Side-chain replacements in a minibinder for a DUF2218 protein

The target is a DUF2218 domain-containing protein from Marinagarivorans algicola, possibly just one domain of it: MMNYQKINQATAYVSSEKSGFLMAKLSRHFSHKIDVQYTEKATVMTFSIGVCKIFIEKNLLRIECASPSVDELKELMDVIKSHFDRFASKEGVTVTWS

The starting design is a helical minibinder of 92 residues: SEELTEEEKEKLQKEGAEKASEVLKELKEAGNKSEKLEEAIKKYLDAGGKSDELTYMLLLLIEKFIKENPNVSKKFKKDAKELIKVLDKLTQ

Predicted complex (target, then binder):
């Protein structure tokens, strides 16, 4: 039996000179439909299926997804990756979950 | 969408800066309702309206401000929406 204190989480790291632009673009895209709390260094996006947090330090994005269930986490991860990778296509970077 | 020429982009950037300056003035006249929006406008203007990151940041914050503050003046809302239209064209 897995420890039920274990949170369904996934993390990715993306390095890009356009990290601030990519975080802002992704955050704005979802802000029309969900609650997005945004600062220059972090965003918290609250979906019905979980929460995506992004933290930025210089050129590094740390993308964290957390959901109440494994299936919702997989769905959230797919939503985030598909949108991020499309927005980042010119930068040649993609989300790869750890 | 069709890519903007450099001339078209420069015209929109100048228009964005002009409209953002007006929105900043109006925001200050209404008091200190949003330090984050005021700072975002100032940073956008300091970059001459040419930073893509600051453009997206300003869009996010001004859209959030309008949503959270339905009682802003008609003039502010009109000017903010016109700014959003210009910034949208720059960001696709």
């Amino acid at each position: 039996m897995m420890n039920y204190q274990k949170i369904n989480q996934a993390t990715a790291y993306v390095s890009s000179e356009k990290s601030g632009f990519l975080m802002a673009k992704l955050s704005r895209h979802f802000s029309h439909k969900i609650d997005v709390q945004y600062t220059e260094k972090a965003t918290v996006m609250t979906f019905s299926i979980g929460v995506c947090k992004i933290f930025i330090e210089k050129n590094l994005l740390r993308i964290e997804c957390a959901s109440p269930s494994v299936d919702e986490l997989k769905e959230l991860m797919d939503v985030i990756k598909s949108h991020f990778d499309r927005f980042a296509s010119k930068e040649g970077v993609t989300v790869t979950w750890s | 969408s069709e890519e903007l020429t450099e001339e078209e982009k420069e015209k929109l950037q100048k228009e964005g800066a002009e409209k953002a300056s007006e929105v900043l003035k109006e925001l200050k006249e209404a008091g200190n309702k949003s330090e984050k929006l005021e700072e975002a406008i100032k940073k956008y203007l300091d970059a001459g309206g040419k930073s893509d990151e600051l453009t997206y940041m300003l869009l996010l914050l001004i859209e959030k401000f309008i949503k959270e503050n339905p009682n802003v003046s008609k003039k502010f809302k009109k000017d903010a929406k016109e700014l959003i239209k210009v910034l949208d064209k720059l960001t696709q």

The site on the target combines a helical surface (Gly20, Phe21, Ala24, Lys25, Arg28, Ser31, His32 and Lys90), a strand (Val36, Gln37, Tyr38 and Thr39) and the loop residues Lys18, Ile34 and Glu40. Every structure and binding effect here comes from computation, with no experiment behind it. Each trial makes one replacement in the baseline, the best design so far. At first that is the starting design, which cannot be placed reliably on the target.

1. Is it true that Glu53→Asp, in the binder's third helix, would leave binding unaffected? No, predicted binding drops. The replacement keeps the negative charge and shortens the side chain by one carbon. Neither version has a dependable position on the target, so contacts cannot explain the drop. Glu53 stays.

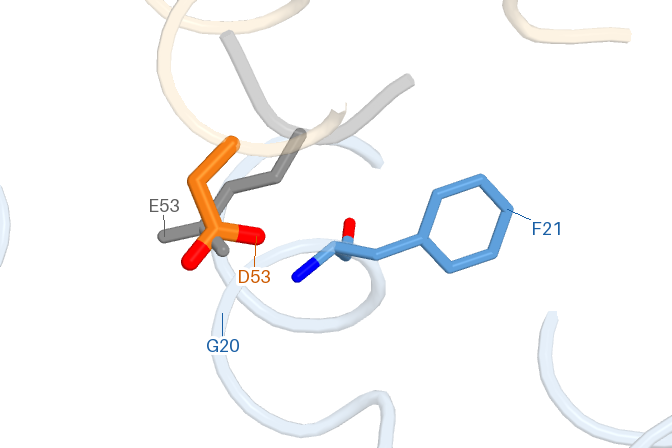
Glu53→Asp near target Gly20 and Phe21, with the old side chain gray, the new one orange and target residues blue. Only one of the repeated predictions is pictured each time, with dashes for its possible hydrogen bonds; only those that persist from model to model count as bonds in the text.

2. Weaker or stronger: the binder with Leu60→Val, further along that helix? Much stronger, by prediction. Where the leucine version had no settled pose, Val60 now rests against the target's Arg28 and Tyr38. Valine is still hydrophobic but shorter, which may let the helix approach these large side chains more closely. This design becomes the baseline.

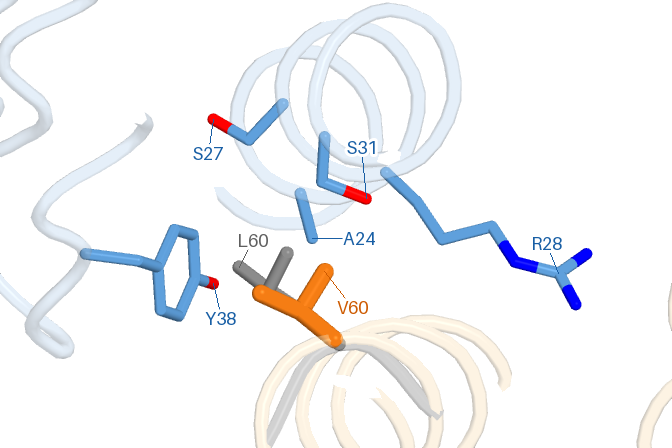
Leu60→Val with target Ala24, Ser27, Arg28, Ser31 and Tyr38.

3. Does Lys64→Val, one turn further on, reduce the binder's hold on the target? Yes, the predicted hold is greatly reduced. Lys64 forms a salt bridge with target Asp35 and a hydrogen bond to the backbone of target Val36. Valine's short hydrocarbon side chain can make neither, a likely reason why the variant has no reliable pose. Lys64 stays.

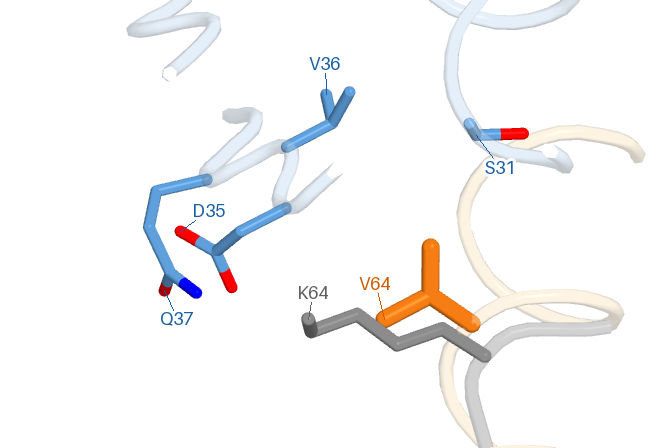
Lys64→Val with target Ser31, Asp35, Val36 and Gln37.

4. Is it true that Tyr56→Phe, also in the third helix, would make no difference? No, computed binding falls steeply. Tyr56 lies against the target's Phe21, Ala24, Lys25 and Arg28, whereas the phenylalanine variant cannot be placed with confidence. Only a hydroxyl is removed, and no hydrogen bond from it to the target is seen, so the contacts leave this unexplained.

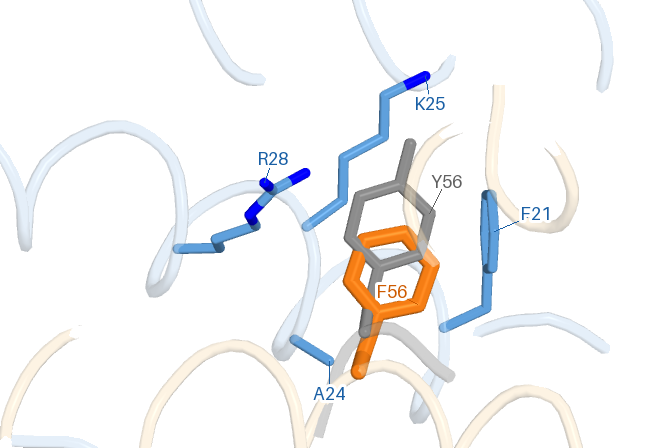
Tyr56→Phe with target Phe21, Ala24, Lys25 and Arg28.

5. Weaker or stronger: the binder with Asp88→Tyr in its fourth helix? Far weaker in the model. Asp88 makes a salt bridge with target Arg28. Tyrosine exchanges that compact negative charge for a bulky neutral ring, and the pose becomes uncertain. Either the lost charge or the added bulk could be responsible.

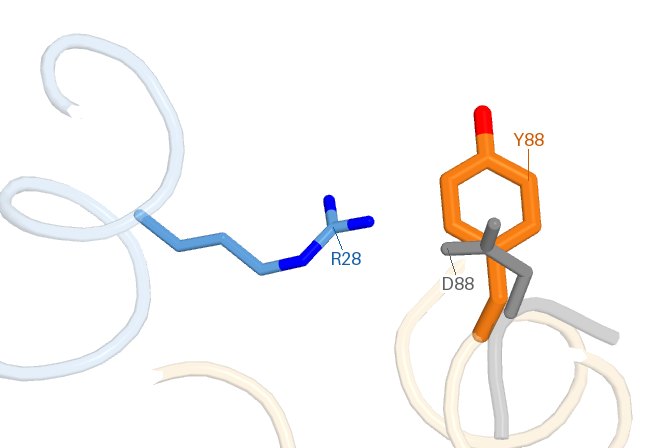
Asp88→Tyr with target Arg28.

6. Does Asp88→Asn loosen the hold? Yes, a large loss is predicted. Asparagine is nearly the size of aspartate but cannot form the salt bridge to target Arg28, and again no trustworthy pose emerges. Taken together, these two trials point to the charge as what matters. Asp88 stays.

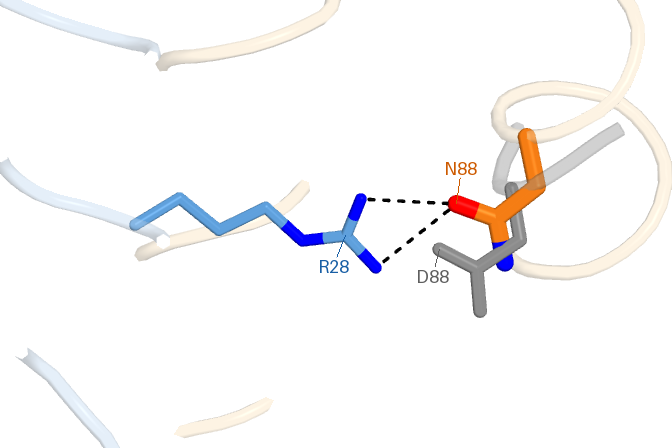
Asp88→Asn with target Arg28.

7. Would Lys67→Leu, in the third helix, leave binding as it is? No, expected binding drops sharply. Lys67 only brushes target Ser31, yet with leucine the binder has no clear placement. A hydrophobic group may be unwelcome in this polar spot, but so faint a contact hardly accounts for so large an effect. Lys67 stays.

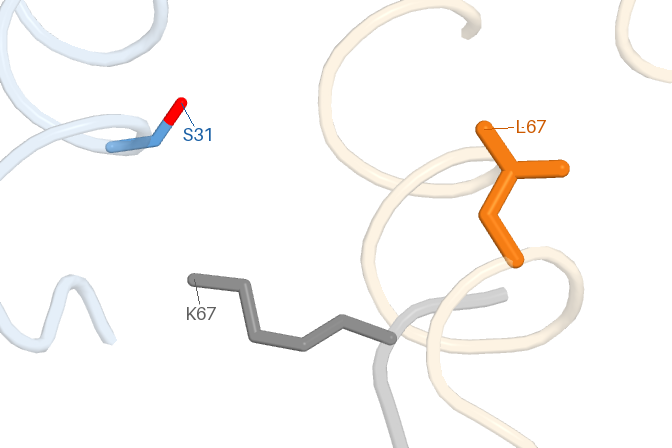
Lys67→Leu beside target Ser31, with the variant laid onto the earlier design's pose.

8. Weaker or stronger: the binder with Met57→Leu, in the same helix? Much weaker, the calculation says. Met57 leans on target Tyr38, while the leucine variant loses its defined pose. Both residues are hydrophobic, so shape is the likelier issue: branched leucine may fit less easily beside the ring than flexible methionine. The baseline is unchanged.

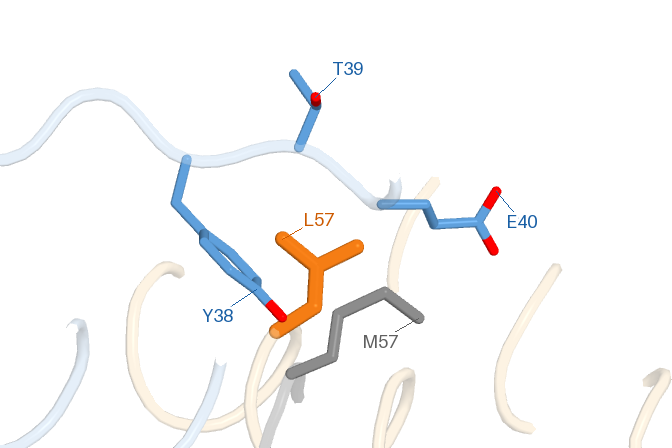
Met57→Leu with target Tyr38, Thr39 and Glu40.

9. Does Tyr56→Arg reduce how well the binder holds on? Yes, and severely in the prediction. Tyrosine's packing across target Phe21, Ala24, Lys25 and Arg28 gives way to an uncertain pose. Arginine would bring a positive charge next to that lysine and arginine, so repulsion plausibly contributes.

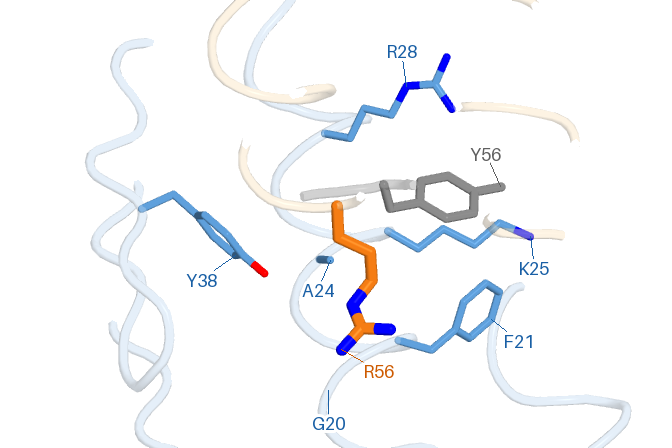
Tyr56→Arg with target Gly20, Phe21, Ala24, Lys25, Arg28 and Tyr38.

10. Is it true that Tyr56→His would leave binding unaffected? No, modelled binding falls a long way, and the binder cannot be positioned reliably. Histidine's smaller, more polar ring may cover target Phe21 and Ala24 less well than tyrosine does. As with phenylalanine, simply having a ring here is not enough. The baseline keeps Tyr56.

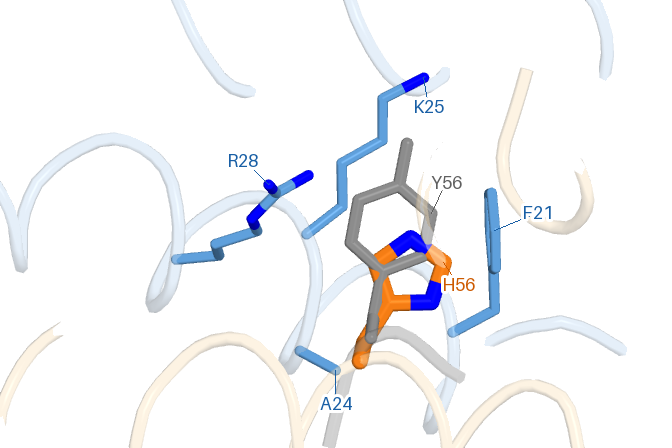
Tyr56→His with target Phe21, Ala24, Lys25 and Arg28.

11. Weaker or stronger: the binder with Lys43→Tyr in its second helix? Predicted to be far weaker. Lys43 pairs with target Glu40 in a salt bridge that neutral tyrosine cannot make, and the variant has no settled pose. That charge pair probably helps to orient the binder. Lys43 stays.

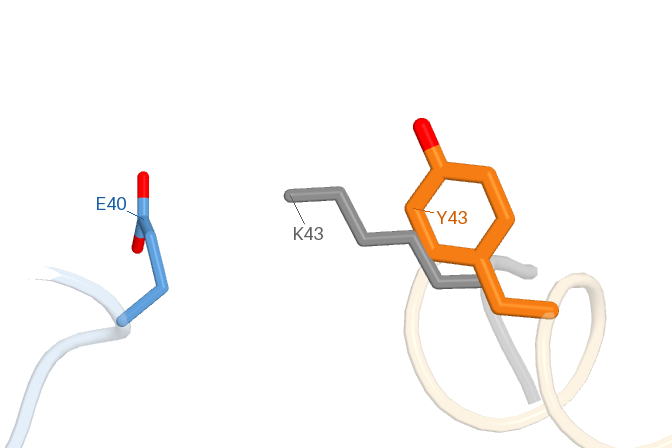
Lys43→Tyr with target Glu40.

12. Does Met57→Gln weaken the hold? No, the computed hold becomes much firmer. Methionine only packs against target Tyr38, while glutamine both packs and hydrogen-bonds to it. A side chain of similar length with a polar tip appears to suit this spot, though this trial cannot separate the new bond from the removal of methionine. Gln57 joins Val60 in the baseline.

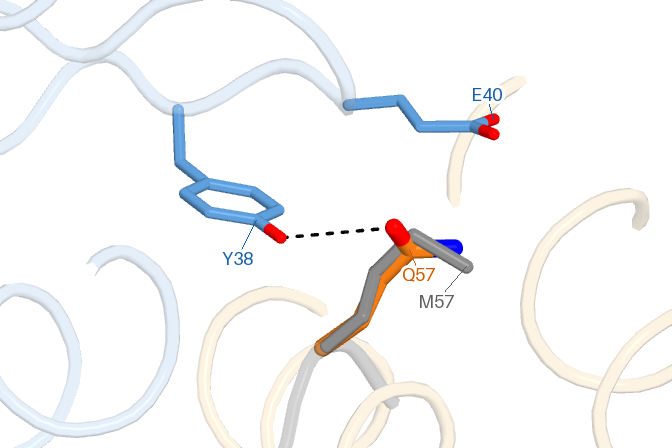
Met57→Gln with target Tyr38 and Glu40.

13. Would binding be untouched by Gln57→Phe? No, a steep decline is predicted. Glutamine's packing and hydrogen bond with target Tyr38 give way to a binder with no dependable placement. As with leucine, a bulky hydrophobic side chain may crowd the tyrosine.

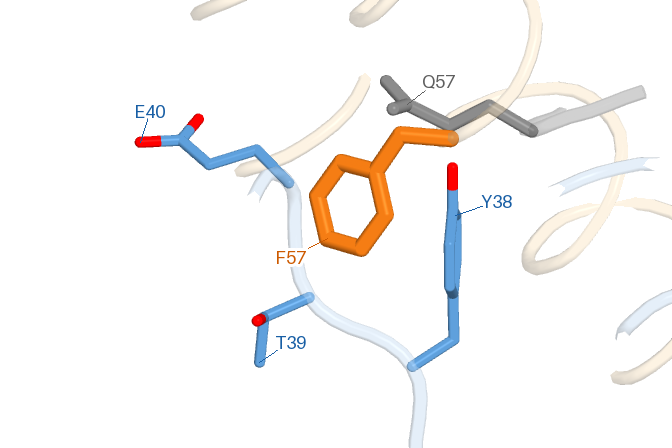
Gln57→Phe with target Tyr38, Thr39 and Glu40.

14. Weaker or stronger: the binder with Gln57→Ala? Neither, as predicted binding is about the same. Alanine still touches target Tyr38 but cannot hydrogen-bond through its side chain, so glutamine's bond seems dispensable. What alanine and glutamine share is that neither is a large hydrophobic residue like methionine, leucine or phenylalanine. With no clear gain, Gln57 stays.

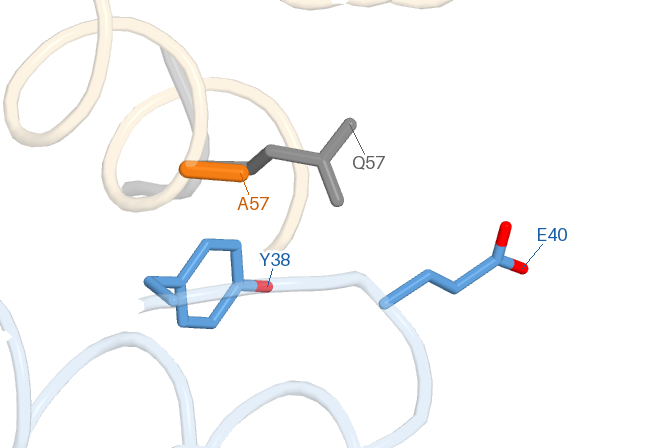
Gln57→Ala with target Tyr38 and Glu40.

15. Does Tyr56→Met reduce the hold on the target? No, the modelled hold becomes firmer. Methionine meets the same target residues as tyrosine: Phe21, Ala24, Lys25 and Arg28. Its flexible, uncharged chain may follow that surface better than the rings or arginine do. Elsewhere, binder Asp52 gains a salt bridge with target Lys18, binder Val60 reaches target Ala24, and binder Thr91 meets target Phe21. Meanwhile the binder loses Gln57's hydrogen bond to target Tyr38, Val60's contact with target Ser27 and Lys64's salt bridge to target Asp35. The benefit may therefore come from a resettling of the whole interface. Met56 enters the baseline.

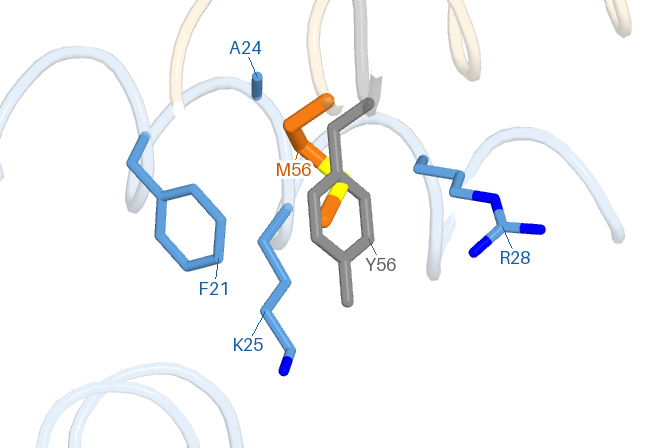
Tyr56→Met with target Phe21, Ala24, Lys25 and Arg28.

16. Is it true that Leu59→Ile, in the third helix, would leave binding unaffected? Yes, essentially unaffected in the prediction. Both isomers rest against target Arg28, which seems to accept either hydrophobic shape. Binder Lys64 loses its hydrogen bond to the backbone of target Val36, at no evident net cost. Leu59 stays.

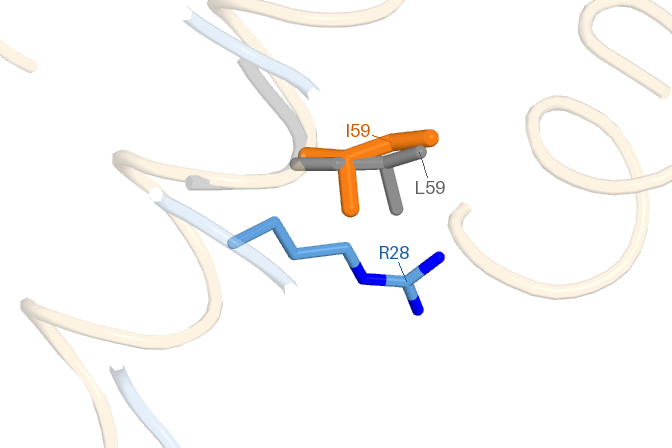
Leu59→Ile with target Arg28.

17. Weaker or stronger: the binder with Asp52→Glu, earlier in that helix? Neither, by computation. Each acid forms a salt bridge with target Lys18 and lies against target Phe21. The long, flexible lysine can presumably adjust to the extra carbon. Asp52 stays.

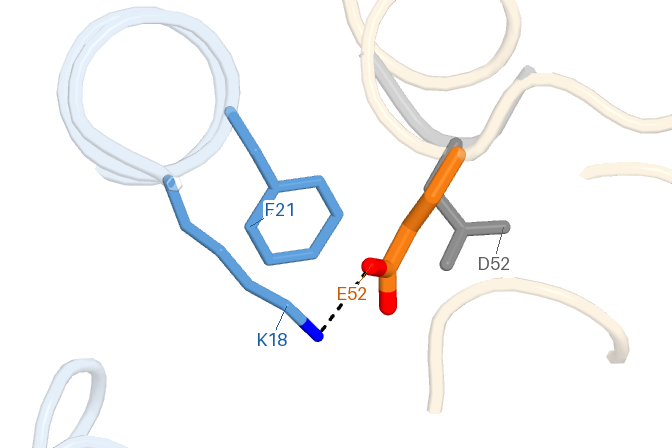
Asp52→Glu with target Lys18 and Phe21.

18. Does Ala80→Gly, in the fourth helix, loosen the hold? No, the expected hold is much the same. Neither residue keeps a consistent contact with the target, although binder Thr91 gains a hydrogen bond, involving backbone, with target Lys25. Glycine generally makes helices less stable and brings no clear benefit here. Ala80 stays.

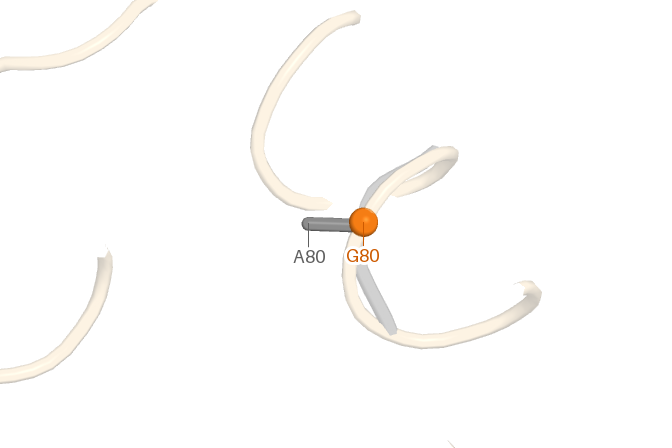
Ala80→Gly, with no target residue close enough to be drawn.

19. Would Glu53→Gln leave binding unchanged? Yes, predicted binding is essentially level. Both side chains lie over target Gly20, and binder Gln57 regains its hydrogen bond to target Tyr38. The charge at position 53 appears unnecessary. Length may matter more, given the earlier drop with aspartate, though that comparison lacked a reliable pose. Glu53 stays.

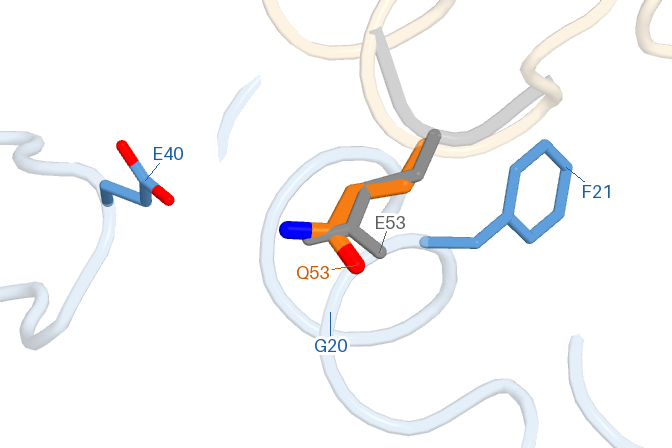
Glu53→Gln with target Gly20, Phe21 and Glu40.

The best design overall carries Leu60→Val, Met57→Gln and Tyr56→Met. It has a confidently modelled interface and far better predicted binding than the start: SEELTEEEKEKLQKEGAEKASEVLKELKEAGNKSEKLEEAIKKYLDAGGKSDELTMQLLVLIEKFIKENPNVSKKFKKDAKELIKVLDKLTQ

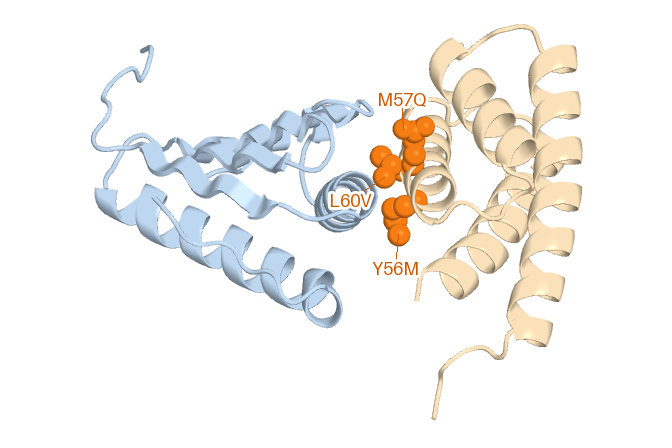
The whole final complex, with the target pale blue, the binder pale orange and the side chains that differ from the start as orange spheres.

What, then, does this target want? The predictions favor a binder whose third helix carries modestly sized, uncharged side chains at the centre of the interface. Flexible methionine at 56 covers target Phe21, Ala24, Lys25 and Arg28, and compact valine at 60 sits among Ala24, Arg28 and Tyr38. Glutamine or alanine suits 57, beside target Tyr38, and leucine or isoleucine suits 59, against target Arg28.

Around this centre, the predictions favor complementary charges and polar groups. Binder Asp88 pairs with target Arg28, binder Lys43 with target Glu40, and either acid at 52 with target Lys18. The binder's Lys64 and Lys67 hydrogen-bond to the target backbone at Val36 and Ser31, respectively. Salt bridges from binder Glu63 to target Arg28 and from binder Glu3 to target Lys90 also appear, as does packing of binder Thr91 on target Phe21, but these positions are untested.

The predictions disfavor leucine at 60, large hydrophobic residues at 57, and phenylalanine, histidine or arginine at 56. They also argue against neutralizing Asp88, or exchanging the lysines at 43, 64 and 67 for hydrophobic or aromatic residues. Many of these losses arise on one early baseline whose pose may be fragile, so their size need not carry over to the final design.